A phenylalanine sits in a loop of the target, just past a methionine and a histidine, on a surface where several loops meet the start of a helix. The target was a CHAP domain-containing protein from an unclassified Actinoplanes, and the binder was a 68-residue miniprotein. All structures and binding outcomes described here were computed rather than measured.

Target sequence: MARTAVDVLRIARSQIGYQEGHNNDNKYGRAYGMNHVFWCQQFVWWVFRQAGAGGEMPKTAVTRVAYPWYRRHRGLVRVRDAKPGDVVWFDFSGKLKPVSHVGIVEKNLGGGRLQTIEGNTNGKGSRSGGGVLRKVRSGRIVAIGRPRYGTVAATRKPAPGSADLRYPGHSIGRGSRERGPVRWIQARLNMWAGKPRLTVDGEFGPLTEKVLKEFQIRRGLKGLGVAGPKTWPLLNAIR

Starting binder: MKISEELKKEYVEVILEQLEEKKNEPDPFIQIKASDSIMRKAIEELKRKGIIEVFKENGYLVVKLLKR

Predicted starting complex, target first:
Amino acid sequence: MARTAVDVLRIARSQIGYQEGHNNDNKYGRAYGMNHVFWCQQFVWWVFRQAGAGGEMPKTAVTRVAYPWYRRHRGLVRVRDAKPGDVVWFDFSGKLKPVSHVGIVEKNLGGGRLQTIEGNTNGKGSRSGGGVLRKVRSGRIVAIGRPRYGTVAATRKPAPGSADLRYPGHSIGRGSRERGPVRWIQARLNMWAGKPRLTVDGEFGPLTEKVLKEFQIRRGLKGLGVAGPKTWPLLNAIR
Amino acid sequence: MKISEELKKEYVEVILEQLEEKKNEPDPFIQIKASDSIMRKAIEELKRKGIIEVFKENGYLVVKLLKR
Repeated sequence: MARTAVDVLRIARSQIGYQEGHNNDNKYGRAYGMNHVFWCQQFVWWVFRQAGAGGEMPKTAVTRVAYPWYRRHRGLVRVRDAKPGDVVWFDFSGKLKPVSHVGIVEKNLGGGRLQTIEGNTNGKGSRSGGGVLRKVRSGRIVAIGRPRYGTVAATRKPAPGSADLRYPGHSIGRGSRERGPVRWIQARLNMWAGKPRLTVDGEFGPLTEKVLKEFQIRRGLKGLGVAGPKTWPLLNAIR
Repeated sequence: MKISEELKKEYVEVILEQLEEKKNEPDPFIQIKASDSIMRKAIEELKRKGIIEVFKENGYLVVKLLKR
């Protein structure tokens, strides 16, 4: 599954319980490049990007940019037709603005009620501070946006290493917490070796480092044991 | 050129909206990575208009509303 509702929801759920730091310091703003801001839109952007669905959510820090983009380029659905993985916009503002908050639909509860996952919220339902929470919402819904997710076939993950993987923009090595990319590296190195030298477990340990160094040296690199921008195309080229 | 001017206008709106929404916080500011040239132009416009003040810190621009 690439760019599916299941991946978006899995990633959003994994963030529940996150709390912002002092003065709206938050990891989503840091990833976006604009921090110490109200971050509900940046959270949704971040989730979509992590899910491989970055094309389904414009890069913006402001709901008033994201919502018109969706209206123009994707489409809106009725609340009664909302499905898991849809985007929901709210208007809680006292300033007569068209939208002020955003979340991801987790479940349609019927009767105009949606279960959502939202960033920059708290137990009061406010935009002021807080964290990532699951909520039940029934009022102030402006619109529901439907991402163009992949087909049903995308709910079955291919075997690690079976397809090319886009370079994530940073090196992967010892201590990486990115289990997906690490599994991919391990599987590709096994393909290169012609046998399962590595357990494909997503743990970049000493043996993974050793085998990566061997691969790098065989391909004419320095054998640094870190999968960076020069190594990544060579891993994709393994047949 | 038209696309970059519209993106600059969008950034101006975003910066102002975020700062206005935070104006009642104890020490309101935002941090913006300095690497985006269109973002820098938006910041310079707001600074030139006397709306914000800007400080550089460790590869970031710290942006605050300039109040009288």

That phenylalanine was F38. In the starting model, the binder's first helix lay across the target's M34, V37, F38 and V62, with glutamates reaching toward R64, K97 and R127. The binder's next loop and first strand followed the target's N23 and G33 to V37. Each round mutated the working design, the best so far, and replaced it only if the prediction improved.

Round 1 made V to R at position 14 and D to E at position 27, and predicted binding was reduced. The binder's R14 still rested on the target's M34 and V62, but brought a charge to a nonpolar spot, a plausible cost. E27, in the binder's loop, kept the backbone hydrogen bond to the target's N23 and reached H22 as well, while the neighbouring F29 lost touch with N23.

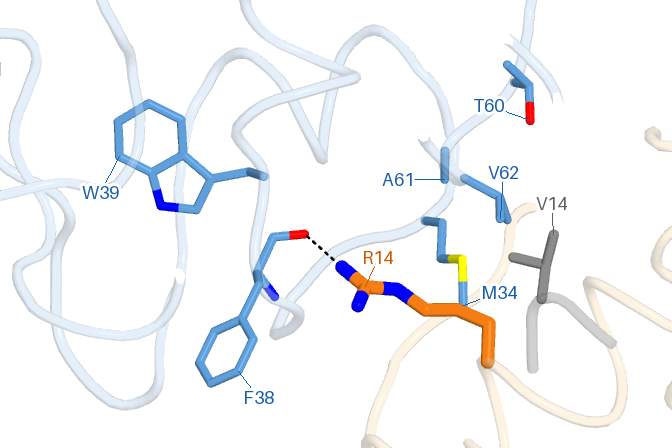
V to R at position 14 near the target's M34, F38 and V62, with the old side chain gray, the new one orange and target residues blue. In every panel, a dashed line is a polar contact in that particular model; some don't hold up in repeat predictions, and the text doesn't count them.

In round 2, E to L at position 21 and I to L at position 32 reduced predicted binding. The binder's L21 stayed against the target's F38 but could not form the glutamate's salt bridges to K97 and R127. On the binder's strand, L32 met the target's M34 as isoleucine had. Either the lost charge pairing or the altered side-chain shape could have been responsible.

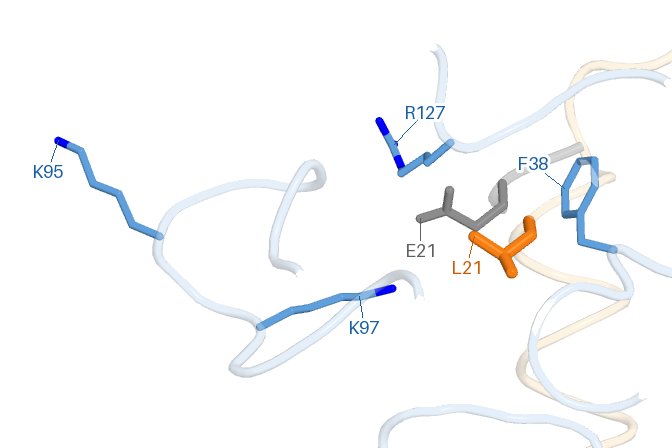
E to L at position 21, with the target's F38, K97 and R127.

Round 3 tried E to R at position 17 and K to A at position 33, leaving predicted binding essentially unchanged. That was surprising, since the binder's R17 replaced a salt bridge to the target's R64 with a close approach of like charges, though it still touched V62. The binder's A33 was easier to understand: the hydrogen bond to the target's G33 ran between backbones and survived the shorter side chain. The starting design stayed in place.

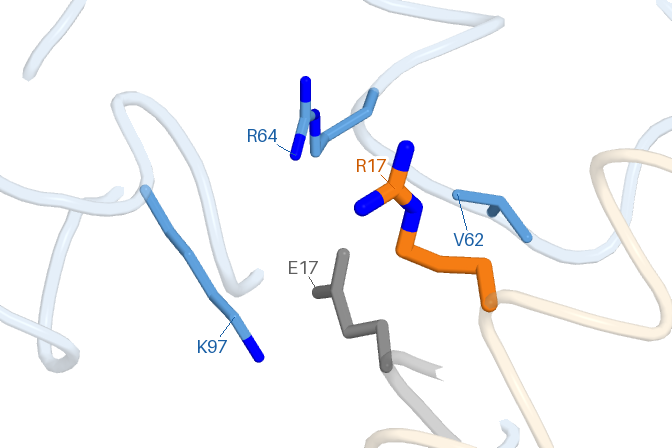
E to R at position 17, with the target's V62, R64 and K97.

With L to V at position 7 and Q to Y at position 18, round 4 improved predicted binding and became the working design. The binder shifted, and V7 met the target's V65 where leucine had made no lasting contact. Y18 gave up the glutamine's hydrogen bonds to the target backbone at F38 and A61, and laid its ring against M34, V37 and F38. The binder's E10 gained a salt bridge to the target's R64, and its Y11 a hydrogen bond to T60, although V14 left M34. Better seating of the helix may explain the gain, but neither mutation could be credited alone.

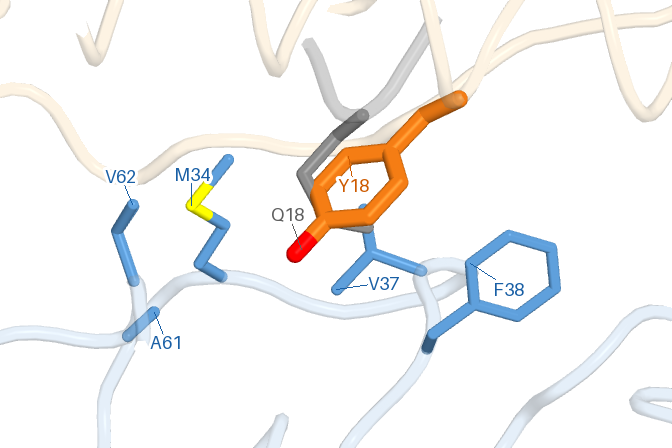
Q to Y at position 18, with the target's M34, V37 and F38.

Round 5 combined E to D at position 13 with K to L at position 22, and predicted binding was greatly reduced. No reliable placement of the binder emerged. Its E13 had only grazed the target's R64 and K97, whereas K22 had hydrogen bonded to N23, N24 and the backbone of H36. A leucine side chain can make none of those bonds, so I suspected position 22, although aspartate could also have weakened the helix.

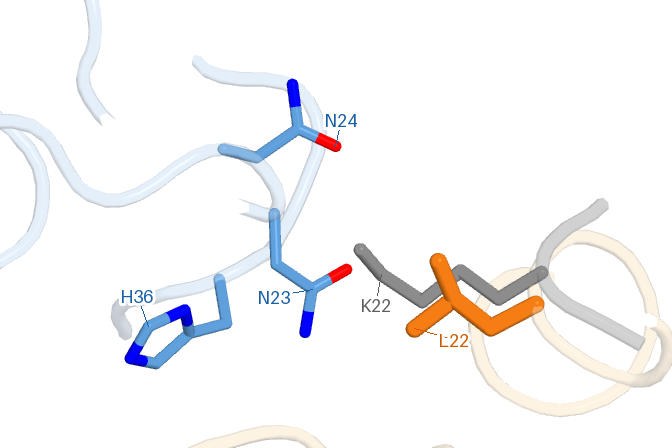
K to L at position 22, with the target's N23, N24 and H36.

Predicted binding was also sharply reduced in round 6, by E to F at position 13 and Q to R at position 31. Again the model could not settle on a complex. The binder's Q31 had paired its backbone with the target's N35 and leaned on H36, both of which arginine could in principle do, and E13 had been peripheral. The old contacts did not explain so large a loss.

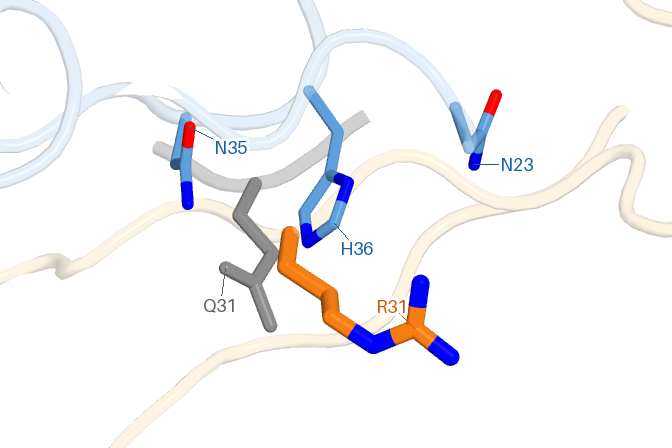
Q to R at position 31, with the target's N23, N35 and H36.

Round 7 introduced Y to M at position 18 and Y to V at position 60, which reduced predicted binding. The binder's M18 kept the target's V37 but lost M34 and F38, and V60, on the third strand, no longer reached G33. The binder shifted, restoring V14 to the target's M34 but undoing the contacts of V7 with V65 and E10 with R64. Much of what round 4 had gained was therefore gone.

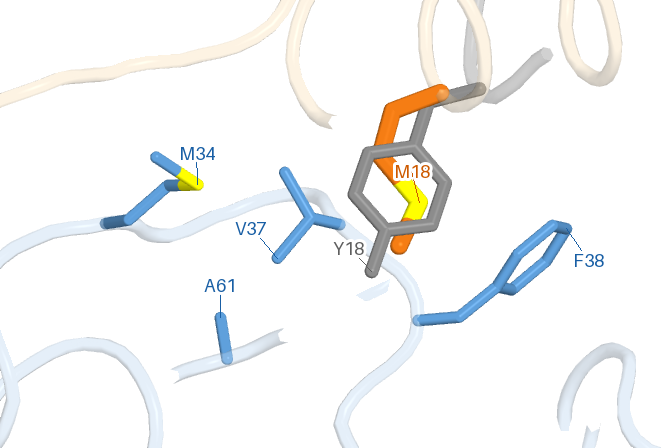
Y to M at position 18, with the target's M34, V37 and F38.

Y to N at position 18 and Q to K at position 31 came in round 8; predicted binding was improved, and both were carried forward. The binder's N18 let go of the target's M34 but stayed against V37 and F38 and added a hydrogen bond to the F38 backbone. A short amide seemed well suited to a place offering both nonpolar surface and an available peptide group. The binder's K31 reproduced the glutamine's contacts with the target's N35 and H36, so a positive charge there was acceptable after all.

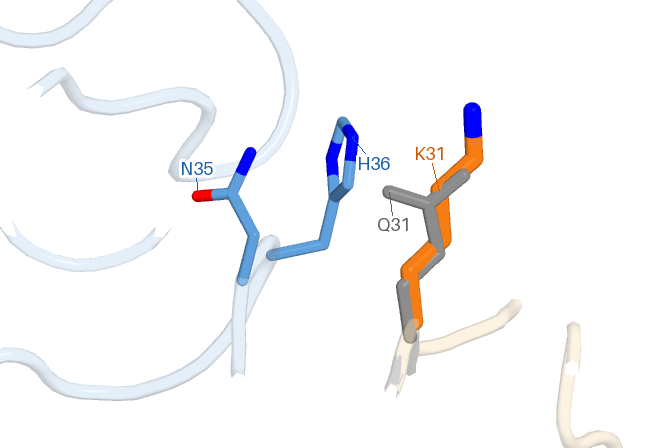
Q to K at position 31, with the target's N35 and H36.

Round 9 made V to F at position 14 and E to H at position 25. Predicted binding was improved, giving a new working design. Where the binder's valine had touched only the target's V62, F14 spread across M34, V37, F38, A61 and V62, apparently filling the nonpolar patch between them. In the binder's loop, E25 had merely brushed the target's N23, while H25 lay against H22 and N23. The binder's D27 hydrogen bonded to those same residues, and its Y60 came away from G33. Both mutated sites could have contributed.

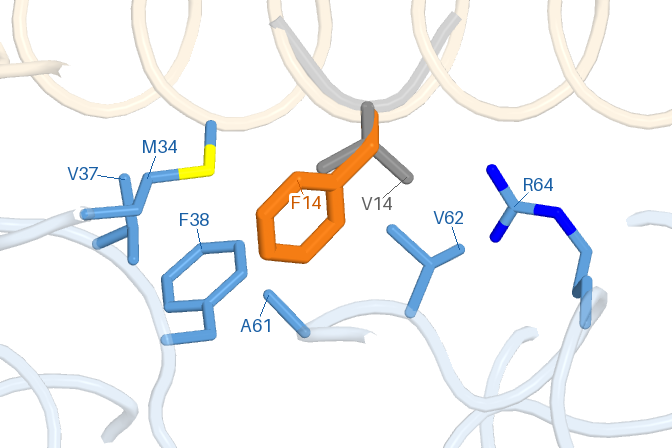
V to F at position 14, with the target's M34, V37, F38, A61 and V62.

In round 10, F to V at position 14 with F to V at position 29 reduced predicted binding. The binder's V14 again reached only the target's V62, and V29 hardly met H36, on which the ring had rested. The binder also lost the contacts of Y11 with the target's V65 and D27 with H22. Removing both rings probably left too little nonpolar surface buried.

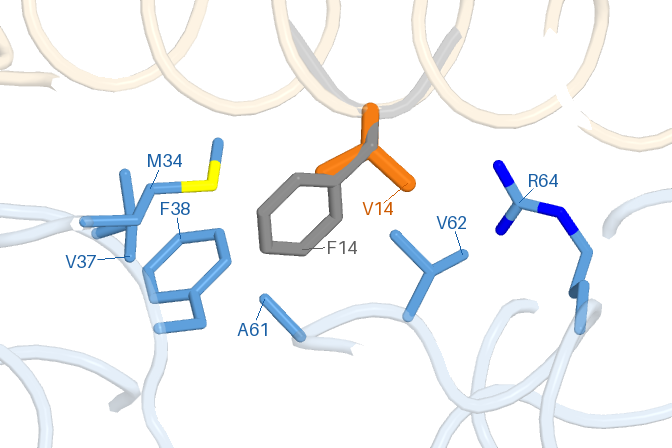
F to V at position 14, with the target's M34, V37, F38 and V62.

Predicted binding was about the same after round 11, with E to F at position 21 and F to H at position 29, and neither was kept. The binder's E21 had by then no salt bridges to lose, and F21 retained the target's F38 while adding S128. The binder's H29 stayed on the target's H36 and hydrogen bonded to N23, but K22 and D27 lost their bonds to N23 and H22, respectively. It looked like an even trade.

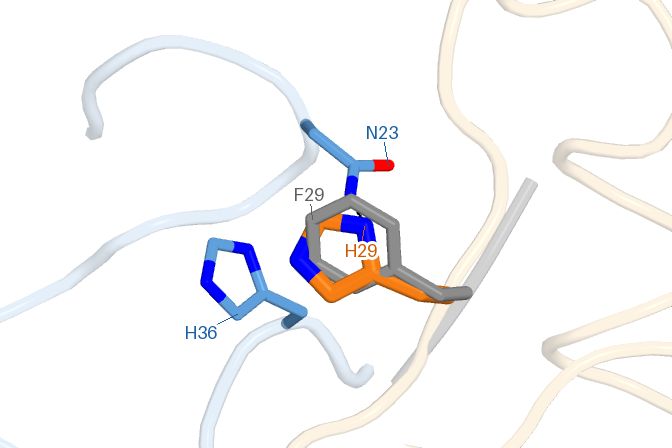
F to H at position 29, with the target's N23 and H36.

Round 12 paired E to K at position 17 with I to Y at position 32, and predicted binding was severely reduced, with no dependable complex. The binder's E17 had formed a salt bridge with the target's R64, and I32 had rested on M34. Reversing the charge was an obvious suspect, but arginine at 17 had been tolerated in round 3, albeit in an earlier design. The bulky tyrosine beside M34 may have mattered more.

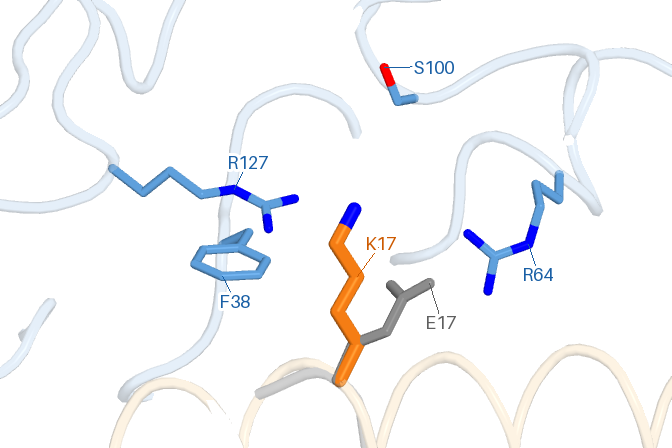
E to K at position 17, with the variant laid onto the earlier design's pose near the target's F38, R64 and R127.

F to V at position 14 and N to Q at position 18, in round 13, greatly reduced predicted binding. The binder's V14 held only the target's M34 and V62, while Q18 hydrogen bonded to the backbone of F38 and A61 but no longer packed against F38. The binder moved, pulling I3 off the target's R72, and V7 and Y11 off V65. The loss exceeded that of round 10, suggesting that positions 14 and 18 together set how the helix sat.

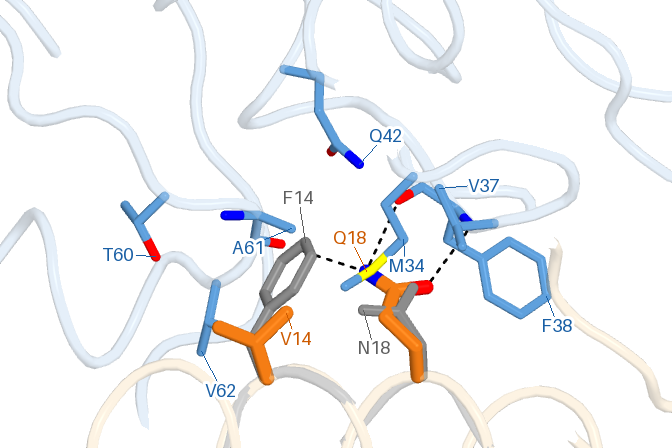
F to V at position 14 and N to Q at position 18, with the old binder laid onto the new pose by the target's M34, V37, F38, A61 and V62.

Round 14 made Y to E at position 11 and F to E at position 14, and predicted binding was reduced. The binder's E11 kept the target's V62 but lost V65. E14 found a salt bridge with the target's R64, yet of the nonpolar patch it retained only V62. The new charge pair seemed a poor exchange for the aromatic packing.

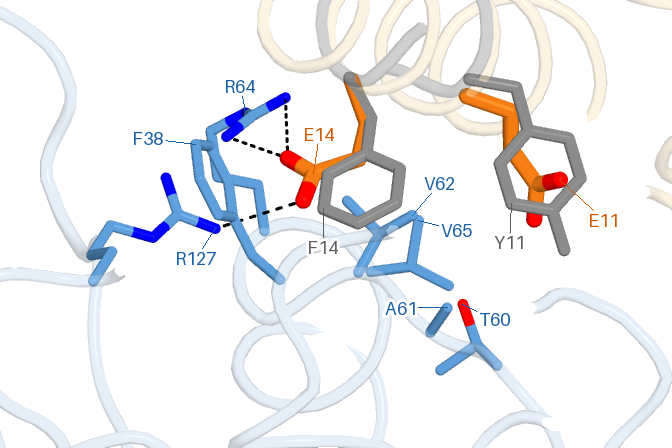
Y to E at position 11 and F to E at position 14, with the target's F38, V62, R64 and V65.

In round 15, N to D at position 18 and D to P at position 27 left predicted binding much reduced. The binder's D18 kept the asparagine's contacts with the target's V37 and F38, but put a charge against those nonpolar side chains. Proline has neither a backbone NH nor a polar side chain, and P27 lost the hydrogen bonds to the target's H22 and N23. The binder's K22 also lost N23, and new bonds from Y11 to the target's Y32 and T60 evidently did not compensate.

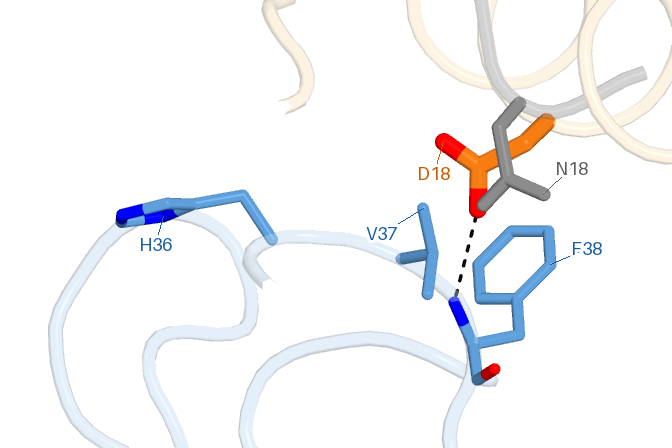
N to D at position 18, with the target's H36, V37 and F38.

Round 16 brought E to Y at position 10 and I to E at position 32, and predicted binding was heavily reduced. The binder adopted a different pose altogether. Its E10 had lain against the target's V65 and formed a salt bridge with R64, whereas Y10 ended up on V37 and F38. The binder's E32 no longer held the target's M34. Losing a hold on both the helix and the strand probably allowed the rearrangement.

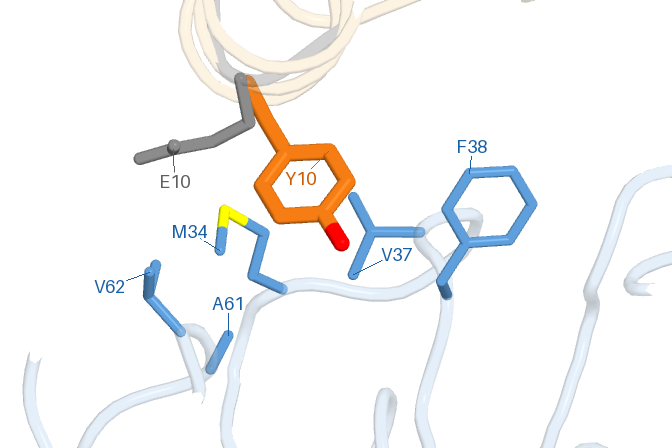
E to Y at position 10, with the old binder laid onto the new pose near the target's M34, V37, F38 and V62.

The best design was the one from round 9, carrying V7, F14, N18, H25 and K31. Its predicted binding was greatly improved over the start, and its interface was modelled with confidence.

Final binder: MKISEEVKKEYVEFILENLEEKKNHPDPFIKIKASDSIMRKAIEELKRKGIIEVFKENGYLVVKLLKR

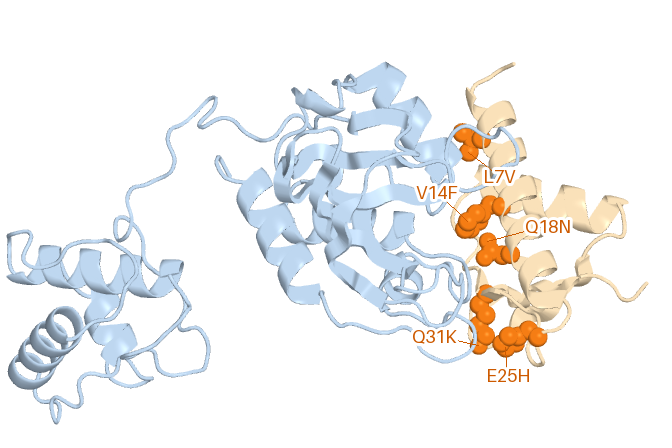
The whole final complex, with the target pale blue, the binder pale orange and side chains that differ from the start as orange spheres.

Mutations always came in pairs, so preferences at single positions remained inferences. The predictions favored a binder with an aromatic ring at position 14, covering the target's M34, V37, F38, A61 and V62, and a short neutral amide at 18 bonding to the F38 backbone. Along the same helix, they favored V7 and Y11 against the target's V65, E10 paired with R64, and K22 donating hydrogen bonds to N23, N24 and H36. Beyond it, they favored H25 and D27 at the target's H22 and N23, a ring at 29 against H36, and isoleucine at 32 on M34, flanked by backbone bonds to N35 and G33. Binder positions 21 and 33 looked more forgiving, and the evidence at 17 was mixed. The mutations to avoid, by these predictions, were small or charged residues at 14, an acid at 18, loss of the hydrogen-bonding groups at 22 or 27, and bulky or charged replacements at 32.